The target was a four helix bundle protein from Flavobacteriia, possibly a single domain of it.

Target sequence: MSKAYDLEERLISFAADVVLVFDKPAKTYASKYYAEQLIRSSGSVSLNFSEFAGAGTEKDKINKLRIALKEIKECNNNLRIQLKAGLGDVKYLKKLQDEAEQIVRILVAIINKR

Starting minibinder sequence: PPNLNPEERQRAVDQTEDIMAAGLAALGLGDLEAFERAAREVERYAKAMGLMLALRMAQKFMAFALKRVEAR

In silico complex, binder last:
């Protein structure tokens, strides 16, 4: 049983669900701006987590995990901003925000156990 | 593939992220042609830089996102 495989698929699902933020009509320039930044940050989580799996030293592994953690925190902050500003589908954004918080906790736990 | 130090490798990952993100944003806005161009460029760039794990993840991500958009 691989915990890394489970998180990988979860990150992919999260990031793909982020693409569907555009599925709701953009109401303002601000809505489009945050959706685009969210896509970038969510993809970065996945790519840096993938790099963690292949890193050669423990120092490099921790660095990649710290980058992924920074990026998922940025996703969470972005989603909180969109929610407070009313920039889209509240239920959908809240679902994503709840998932982002869970991923933050998972990455913190992985880093702390290293 | 090039022999990248850690800083060079991270810059290459960041560039791969930028190409992928532009494609995913295009997909979200319904521009499938721009998405497909980005997918080809992700493959070309990540292979050239020797980023095979990031490439595999990017390809899985882009394919899954396409399926989610098509299923709606």
């Amino acid at each position: 049983m691989s915990k890394a495989y489970d998180l990988e698929e979860r990150l992919i699902s999260f990031a793909a669900d982020v693409v569907l933020v555009f599925d709701k009509p953009a109401k303002t320039y601000a809505s489009k701006y945050y959706a685009e930044q969210l896509i970038r940050s969510s993809g970065s989580v996945s790519l840096n987590f993938s790099e963690f799996a292949g890193a050669g030293t423990e120092k490099d592994k921790i660095n990649k995990l710290r980058i992924a953690l920074k990026e998922i925190k940025e996703c969470n902050n972005n989603l909180r901003i969109q929610l407070k500003a009313g920039l889209g589908d509240v239920k959908y954004l809240k679902k994503l925000q709840d998932e982002a918080e869970q991923i933050v906790r998972i990455l913190v736990a992985i880093i702390n156990k290293r | 593939p090039p022999n990248l130090n850690p800083e060079e490798r991270q810059r290459a990952v960041d560039q791969t992220e930028d190409i992928m993100a532009a494609g995913l944003a295009a997909l979200g806005l319904g521009d499938l042609e721009a998405f497909e161009r980005a997918a080809r460029e992700v493959e070309r760039y990540a292979k050239a830089m020797g980023l095979m794990l990031a490439l595999r993840m990017a390809q899985k991500f882009m394919a899954f996102a396409l399926k989610r958009v098509e299923a709606r």

All structures and binding outcomes here were predicted from a model of the interface, and none was measured.

The first step substituted Q to E at position 10, in the binder's first helix, and predicted affinity fell sharply. Q10 had hydrogen-bonded to the target's N48 and K64 and rested against I67, whereas the glutamate only grazed K64 and I67. An amide can both donate and accept hydrogen bonds, but a carboxylate can only accept them, which may explain why a side chain of nearly the same shape served so poorly. The starting design remained the parent.

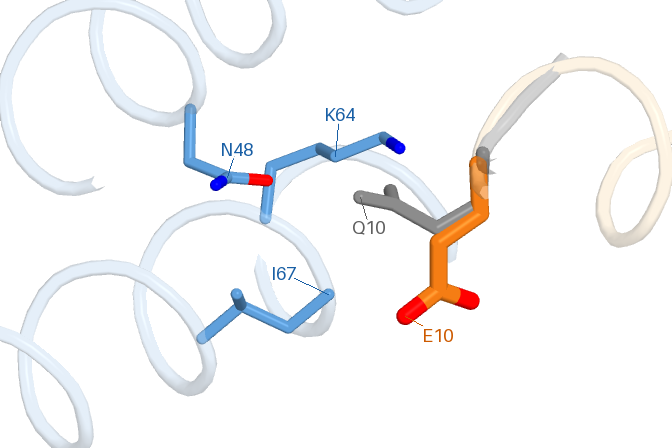
Q to E at position 10 with target N48, K64 and I67, showing the old side chain in gray, the new one in orange and the target's residues in blue. Dashes in these pictures mark polar contacts in a single prediction; the text follows the consensus of the predictions, so the two can differ.

With E to H at position 17, further along that helix, the design ranked far worse. The glutamate had hydrogen-bonded to target S44 and N48 and lain against S44 and L47. Histidine instead contacted R40, G43 and S44, with hydrogen bonding to the target's backbone. Meanwhile binder T16 left target L47, and binder R56 and K60 lost their salt bridges to target E8. Fitting the rigid, polar ring may have disturbed the wider interface, and the substitution was dropped.

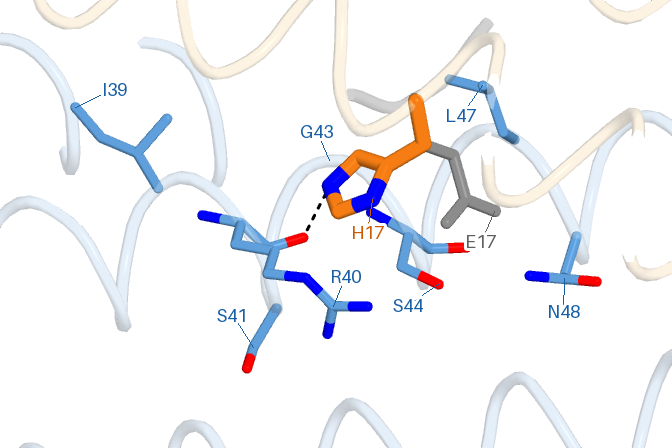
E to H at position 17, with target residues including R40, G43, S44, L47 and N48.

A to K at position 21, also in the first helix, caused a large decrease in predicted affinity. The alanine had sat against target R40, while the lysine could not be placed reliably. A long, positive side chain probably suited neither the available space nor the neighboring arginine's charge. The parent kept A21.

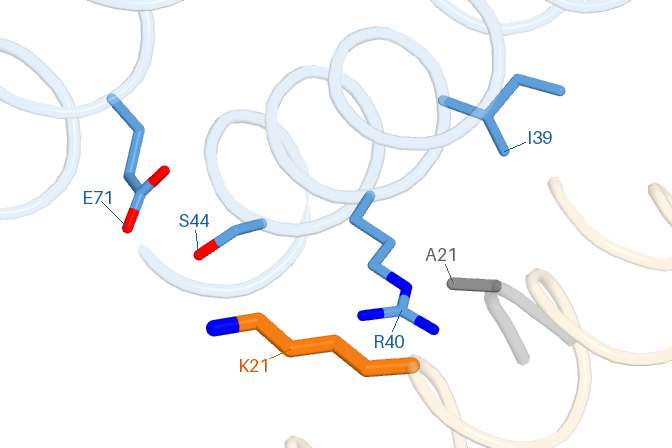
A to K at position 21, with target I39, R40, S44 and E71.

In the third helix, A to Q at position 54 ranked far worse than the parent. Alanine had made only light contact with target L47, S50 and E51. Glutamine gained a hydrogen bond to E51, but the binder lost the bond from its Q10 to target N48, the packing of its T16 on target L47 and the salt bridge from its R56 to target E8. The longer side chain apparently gained a local interaction at the expense of the overall fit, and it was not retained.

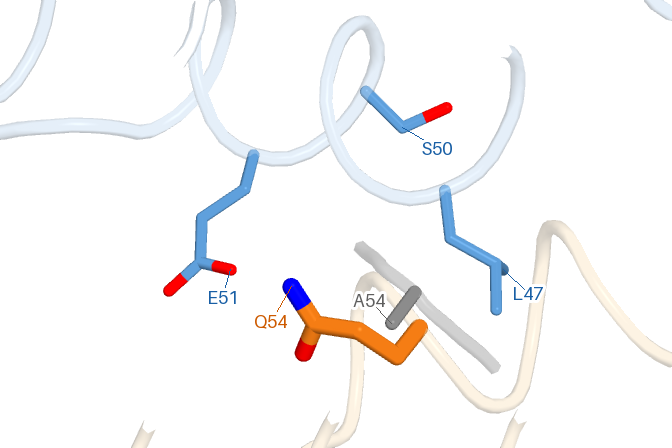
A to Q at position 54, with target L47, S50 and E51.

Substituting L to Y at position 24, in the first helix, greatly decreased predicted affinity. Leucine had covered a hydrophobic patch formed by target V19 and I39, and tyrosine held only I39. Binder M20 also came away from target G43, and binder K60 lost its salt bridge to target E8. The patch seemed to suit a branched aliphatic group better than a broad ring with a polar tip, so L24 stayed.

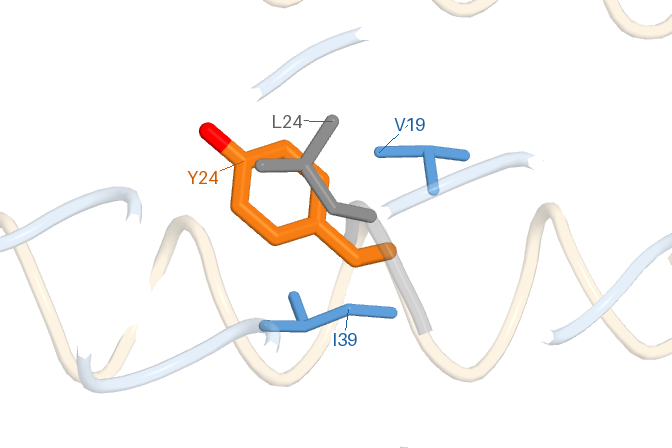
L to Y at position 24, with target V19 and I39.

R to E at position 9, early in the first helix, ranked far worse. The arginine had formed a salt bridge with target E51, and reversing the charge put like charges close together. The new glutamate did pair with target K64, and the backbone of binder A54 gained a hydrogen bond to E51. These gains evidently did not offset the change from attraction to repulsion, and the parent was unchanged.

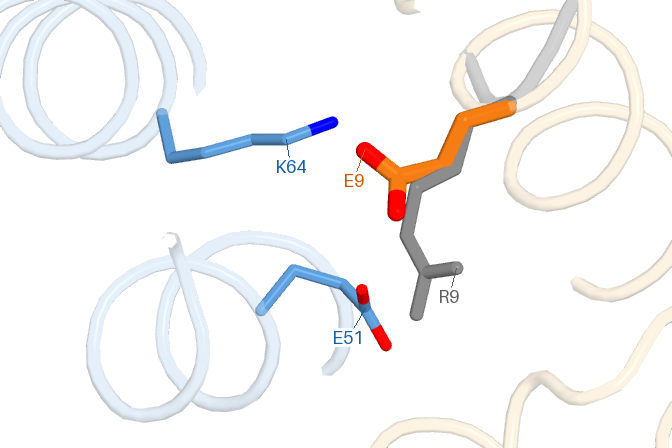
R to E at position 9, with target E51 and K64.

Predicted affinity decreased with A to W at position 54. Tryptophan packed against target L47 and E51, which alanine had only brushed, but binder T16 and V13 lost their respective contacts with those same residues. Binder Q10 also lost its hydrogen bond to target N48. As with glutamine, extra bulk on the third helix appeared to compete with the first helix for the same surface. Alanine was kept.

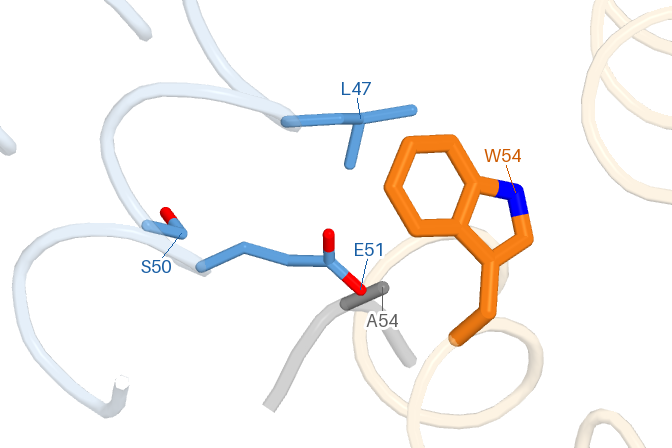
A to W at position 54, with target L47, S50 and E51.

The step from V to L at position 69, near the end of the third helix, ranked worse. Valine had scarcely reached target V19 and L20, while leucine packed against L20 with no contact lost elsewhere. The contacts did not explain the decline, and V69 remained.

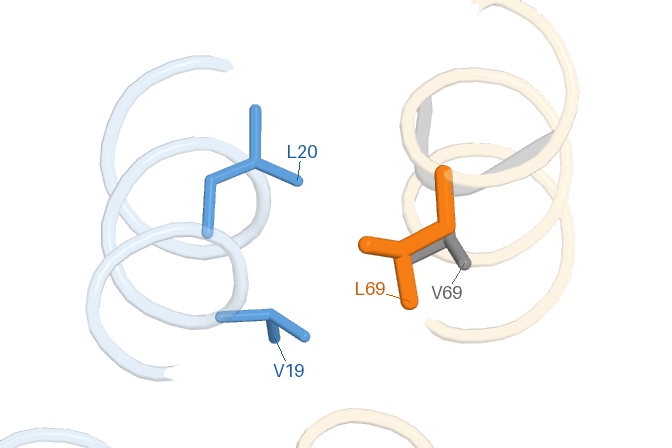
V to L at position 69, with target V19 and L20.

D to S at position 18, in the first helix, left predicted affinity about the same. The aspartate's salt bridge to target R40 gave way to a glancing contact from serine. That ion pair probably contributed little, as is common when water competes for the charged groups. With nothing gained, the parent retained D18.

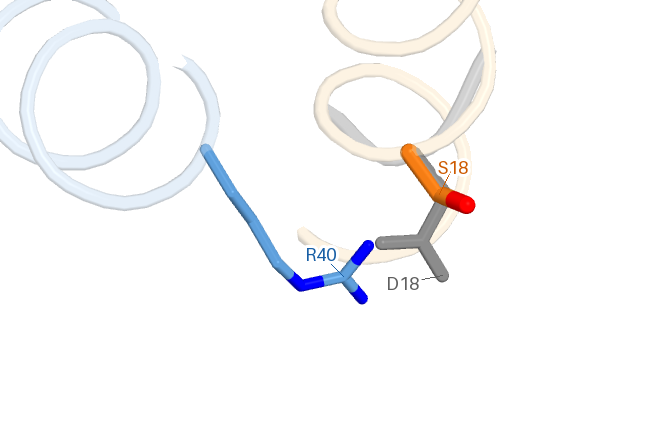
D to S at position 18, with target R40.

After K to F at position 60, in the third helix, the design ranked far worse. Lysine had used its charged tip to pair with target E8 and E9 while also packing against target I12. Phenylalanine had no dependable placement in the model, so its contacts were uncertain. The likely cost was removing a positive charge from an acidic part of the target, and the substitution was discarded.

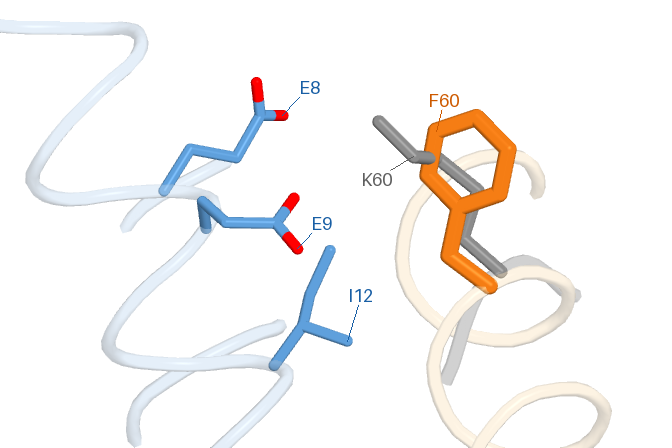
K to F at position 60, with target E8, E9 and I12.

F to A at position 64, one helical turn further on, increased predicted affinity. The ring had lain across target I12, S13 and A16, whereas alanine only just reached I12 and A16. Binder K60 also lost its salt bridge to target E9, so the contacts alone did not account for the gain. One possibility was that the large ring had crowded the facing helices and that removing it eased their fit. The A64 variant became the parent.

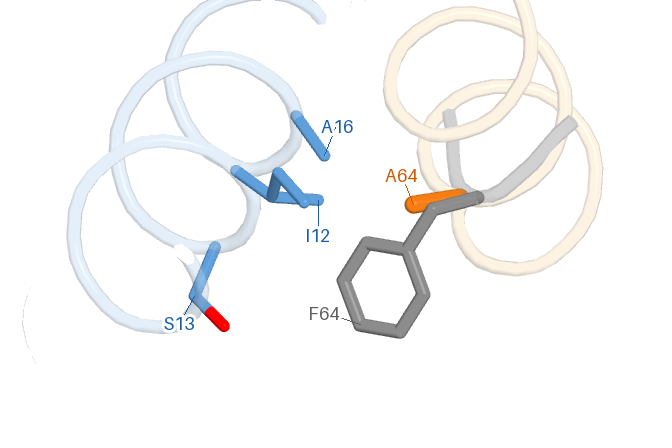
F to A at position 64, with target I12, S13 and A16.

On this new parent, M to L at position 57, in the third helix, lowered predicted affinity steeply. Methionine had spanned target E8, I12, S46, L47 and S50. Leucine kept E8, I12 and S50 but missed S46 and L47, suggesting that the site needed the reach of a flexible, unbranched chain. Elsewhere, binder K60 regained its pairing with target E9, and binder R72 met target L20 but came near the like charge of target K24. M57 was retained.

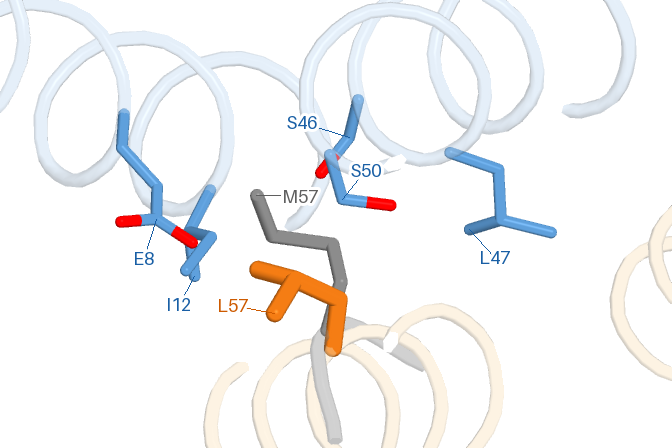
M to L at position 57, with target E8, I12, S46, L47 and S50.

L to D at position 53, early in the third helix, ranked about level with the parent. Leucine had skimmed target S50, E51, A53 and G54, and aspartate settled against S50. Such a small response to exchanging a hydrophobic group for a charged one suggested a peripheral position. The substitution was not carried forward.

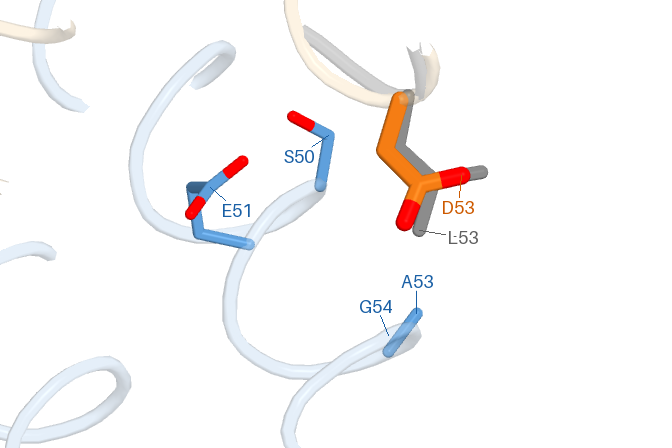
L to D at position 53, with target S50, E51, A53 and G54.

L to F at position 24 decreased predicted affinity. Phenylalanine contacted target V19 and I39 just as leucine had, and binder R72 gained packing on target L20, so no lost contact explained the result. Taken with the larger penalty for tyrosine, it suggested that shape mattered at this patch as well as hydrophobicity, with flat rings fitting less well. Leucine again stayed.

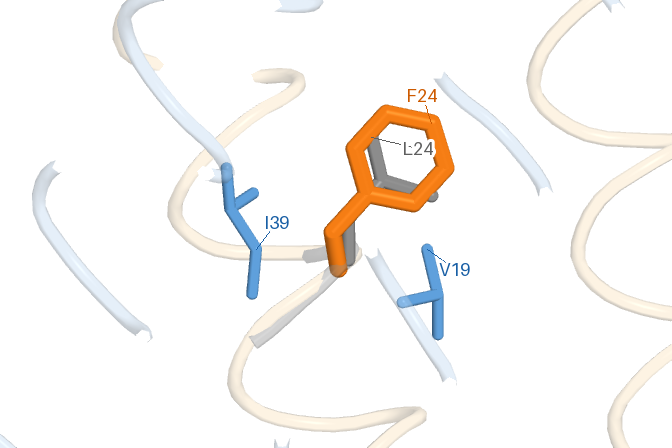
L to F at position 24, with target V19 and I39.

The ranking hardly moved with D to N at position 18. The neutral amide replaced the salt bridge to target R40 with a hydrogen bond to the same residue. Like the serine variant, this implied that a negative charge was dispensable here. The parent continued with aspartate.

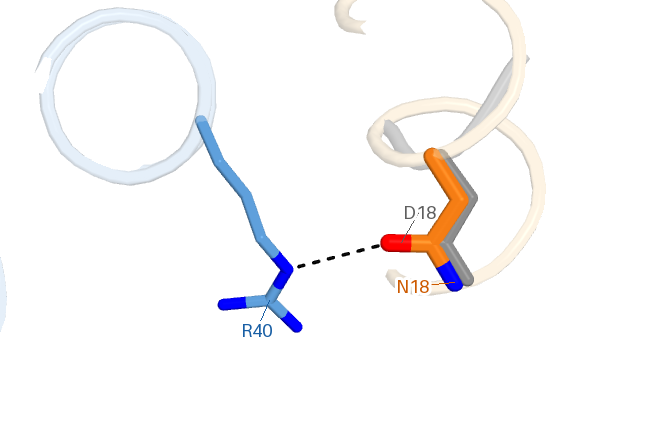
D to N at position 18, with target R40.

E to L at position 17 ranked better than the parent. Leucine gave up the glutamate's hydrogen bonds to target S44 and N48, kept the packing on S44 and L47, and extended it to R40 and G43, although binder T16 lost touch with L47. Glycine leaves a shallow hollow on a helix, and the nearby leucine and arginine stem offer nonpolar surface, so an aliphatic side chain plausibly fitted well. Histidine had reached much the same area and fared far worse, but it was rigid and polar and had let go of L47. L17 was carried forward alongside A64.

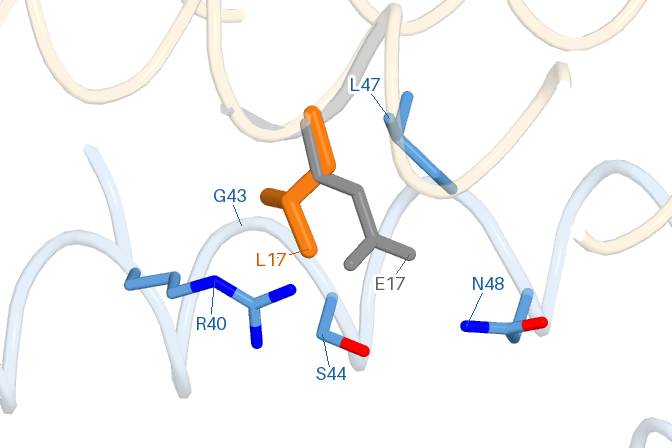
E to L at position 17, with target R40, G43, S44, L47 and N48.

Predicted affinity rose with F to I at position 61, in the third helix. Phenylalanine had contacted target A15, A16 and G43, while isoleucine packed against I12 and A15. Binder R72, in the terminal loop, also gained contact with target L20. A more compact hydrophobic group may have sat more comfortably against this alanine-rich stretch, echoing the result at position 64. I61 joined the parent.

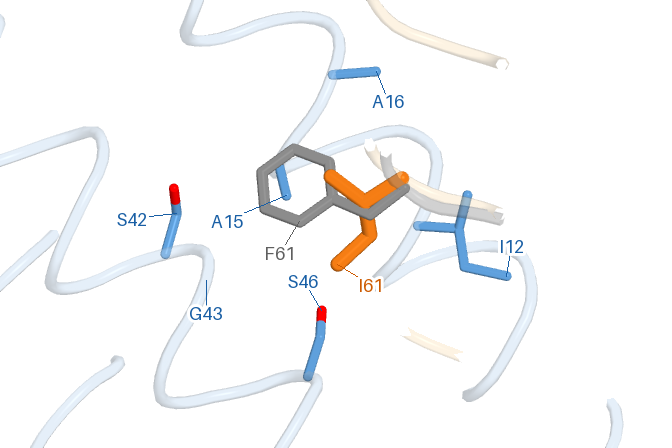
F to I at position 61, with target residues including I12, A15, A16 and G43.

L to P at position 53 made no appreciable difference to predicted affinity. In this parent, leucine lightly touched target S50, E51 and G54. Proline packed against S50 and made a backbone hydrogen bond to it. Proline usually disrupts the middle of a helix but is often accepted near the start, which may be why it was tolerated. The parent stayed as it was.

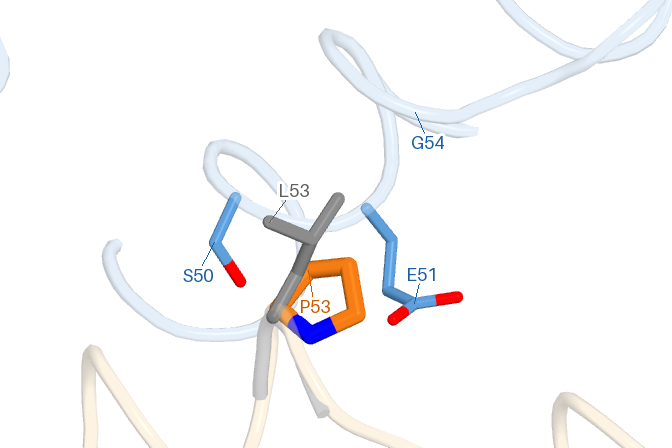
L to P at position 53, with target S50, E51 and G54.

With L to R at position 53, the design ranked about the same. Arginine lay against target A53 and G54, in place of leucine's faint contacts with S50, E51 and G54. Acidic, cyclic and basic side chains had all added packing here without a clear benefit, suggesting that the interface depended little on this side chain. L53 was kept.

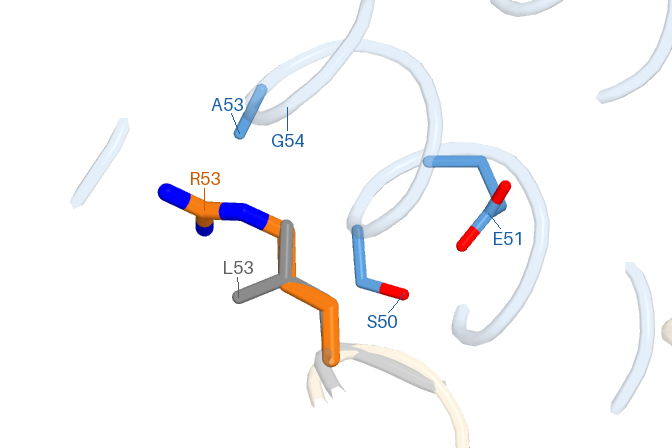
L to R at position 53, with target S50, E51, A53 and G54.

The best design overall combined E to L at position 17, F to I at position 61 and F to A at position 64. It ranked far better than the start, and its interface was predicted with confidence.

Final minibinder sequence: PPNLNPEERQRAVDQTLDIMAAGLAALGLGDLEAFERAAREVERYAKAMGLMLALRMAQKIMAAALKRVEAR

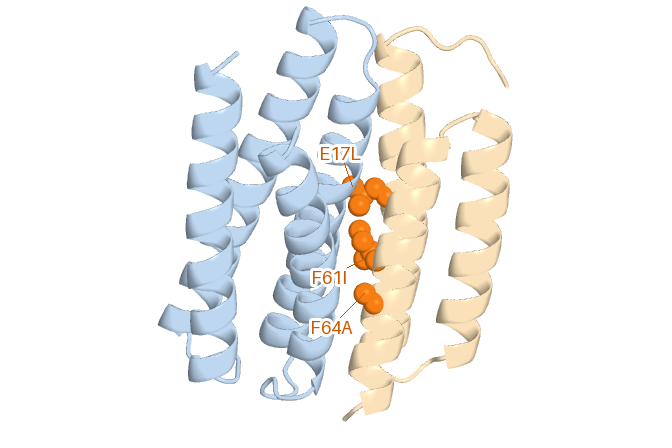
The whole final complex, with the target in pale blue, the binder in pale orange and the side chains that differ from the start as orange spheres.

For this target, the predictions favored a binder whose first and third helices presented a largely aliphatic center. Leucine was preferred at position 17, against target R40, G43, S44 and L47, and at position 24, against target V19 and I39. Position 57 favored methionine, with its reach to target S46 and L47, and position 61 favored isoleucine against target I12 and A15. Alanine ranked above each larger residue compared with it at positions 21, 54 and 64.

Around that center, the predictions favored matched polar partners: binder R9 with target E51, binder Q10 with target N48 and K64, and binder K60 with target E8. Binder positions 18 and 53 tolerated every substitution tried. The choices to avoid, by predicted affinity, were aromatic rings at 17, 24, 60, 61 and 64, negative charge at 9 and 10, added bulk at 21, 54 and 69, and a shorter, branched chain at 57.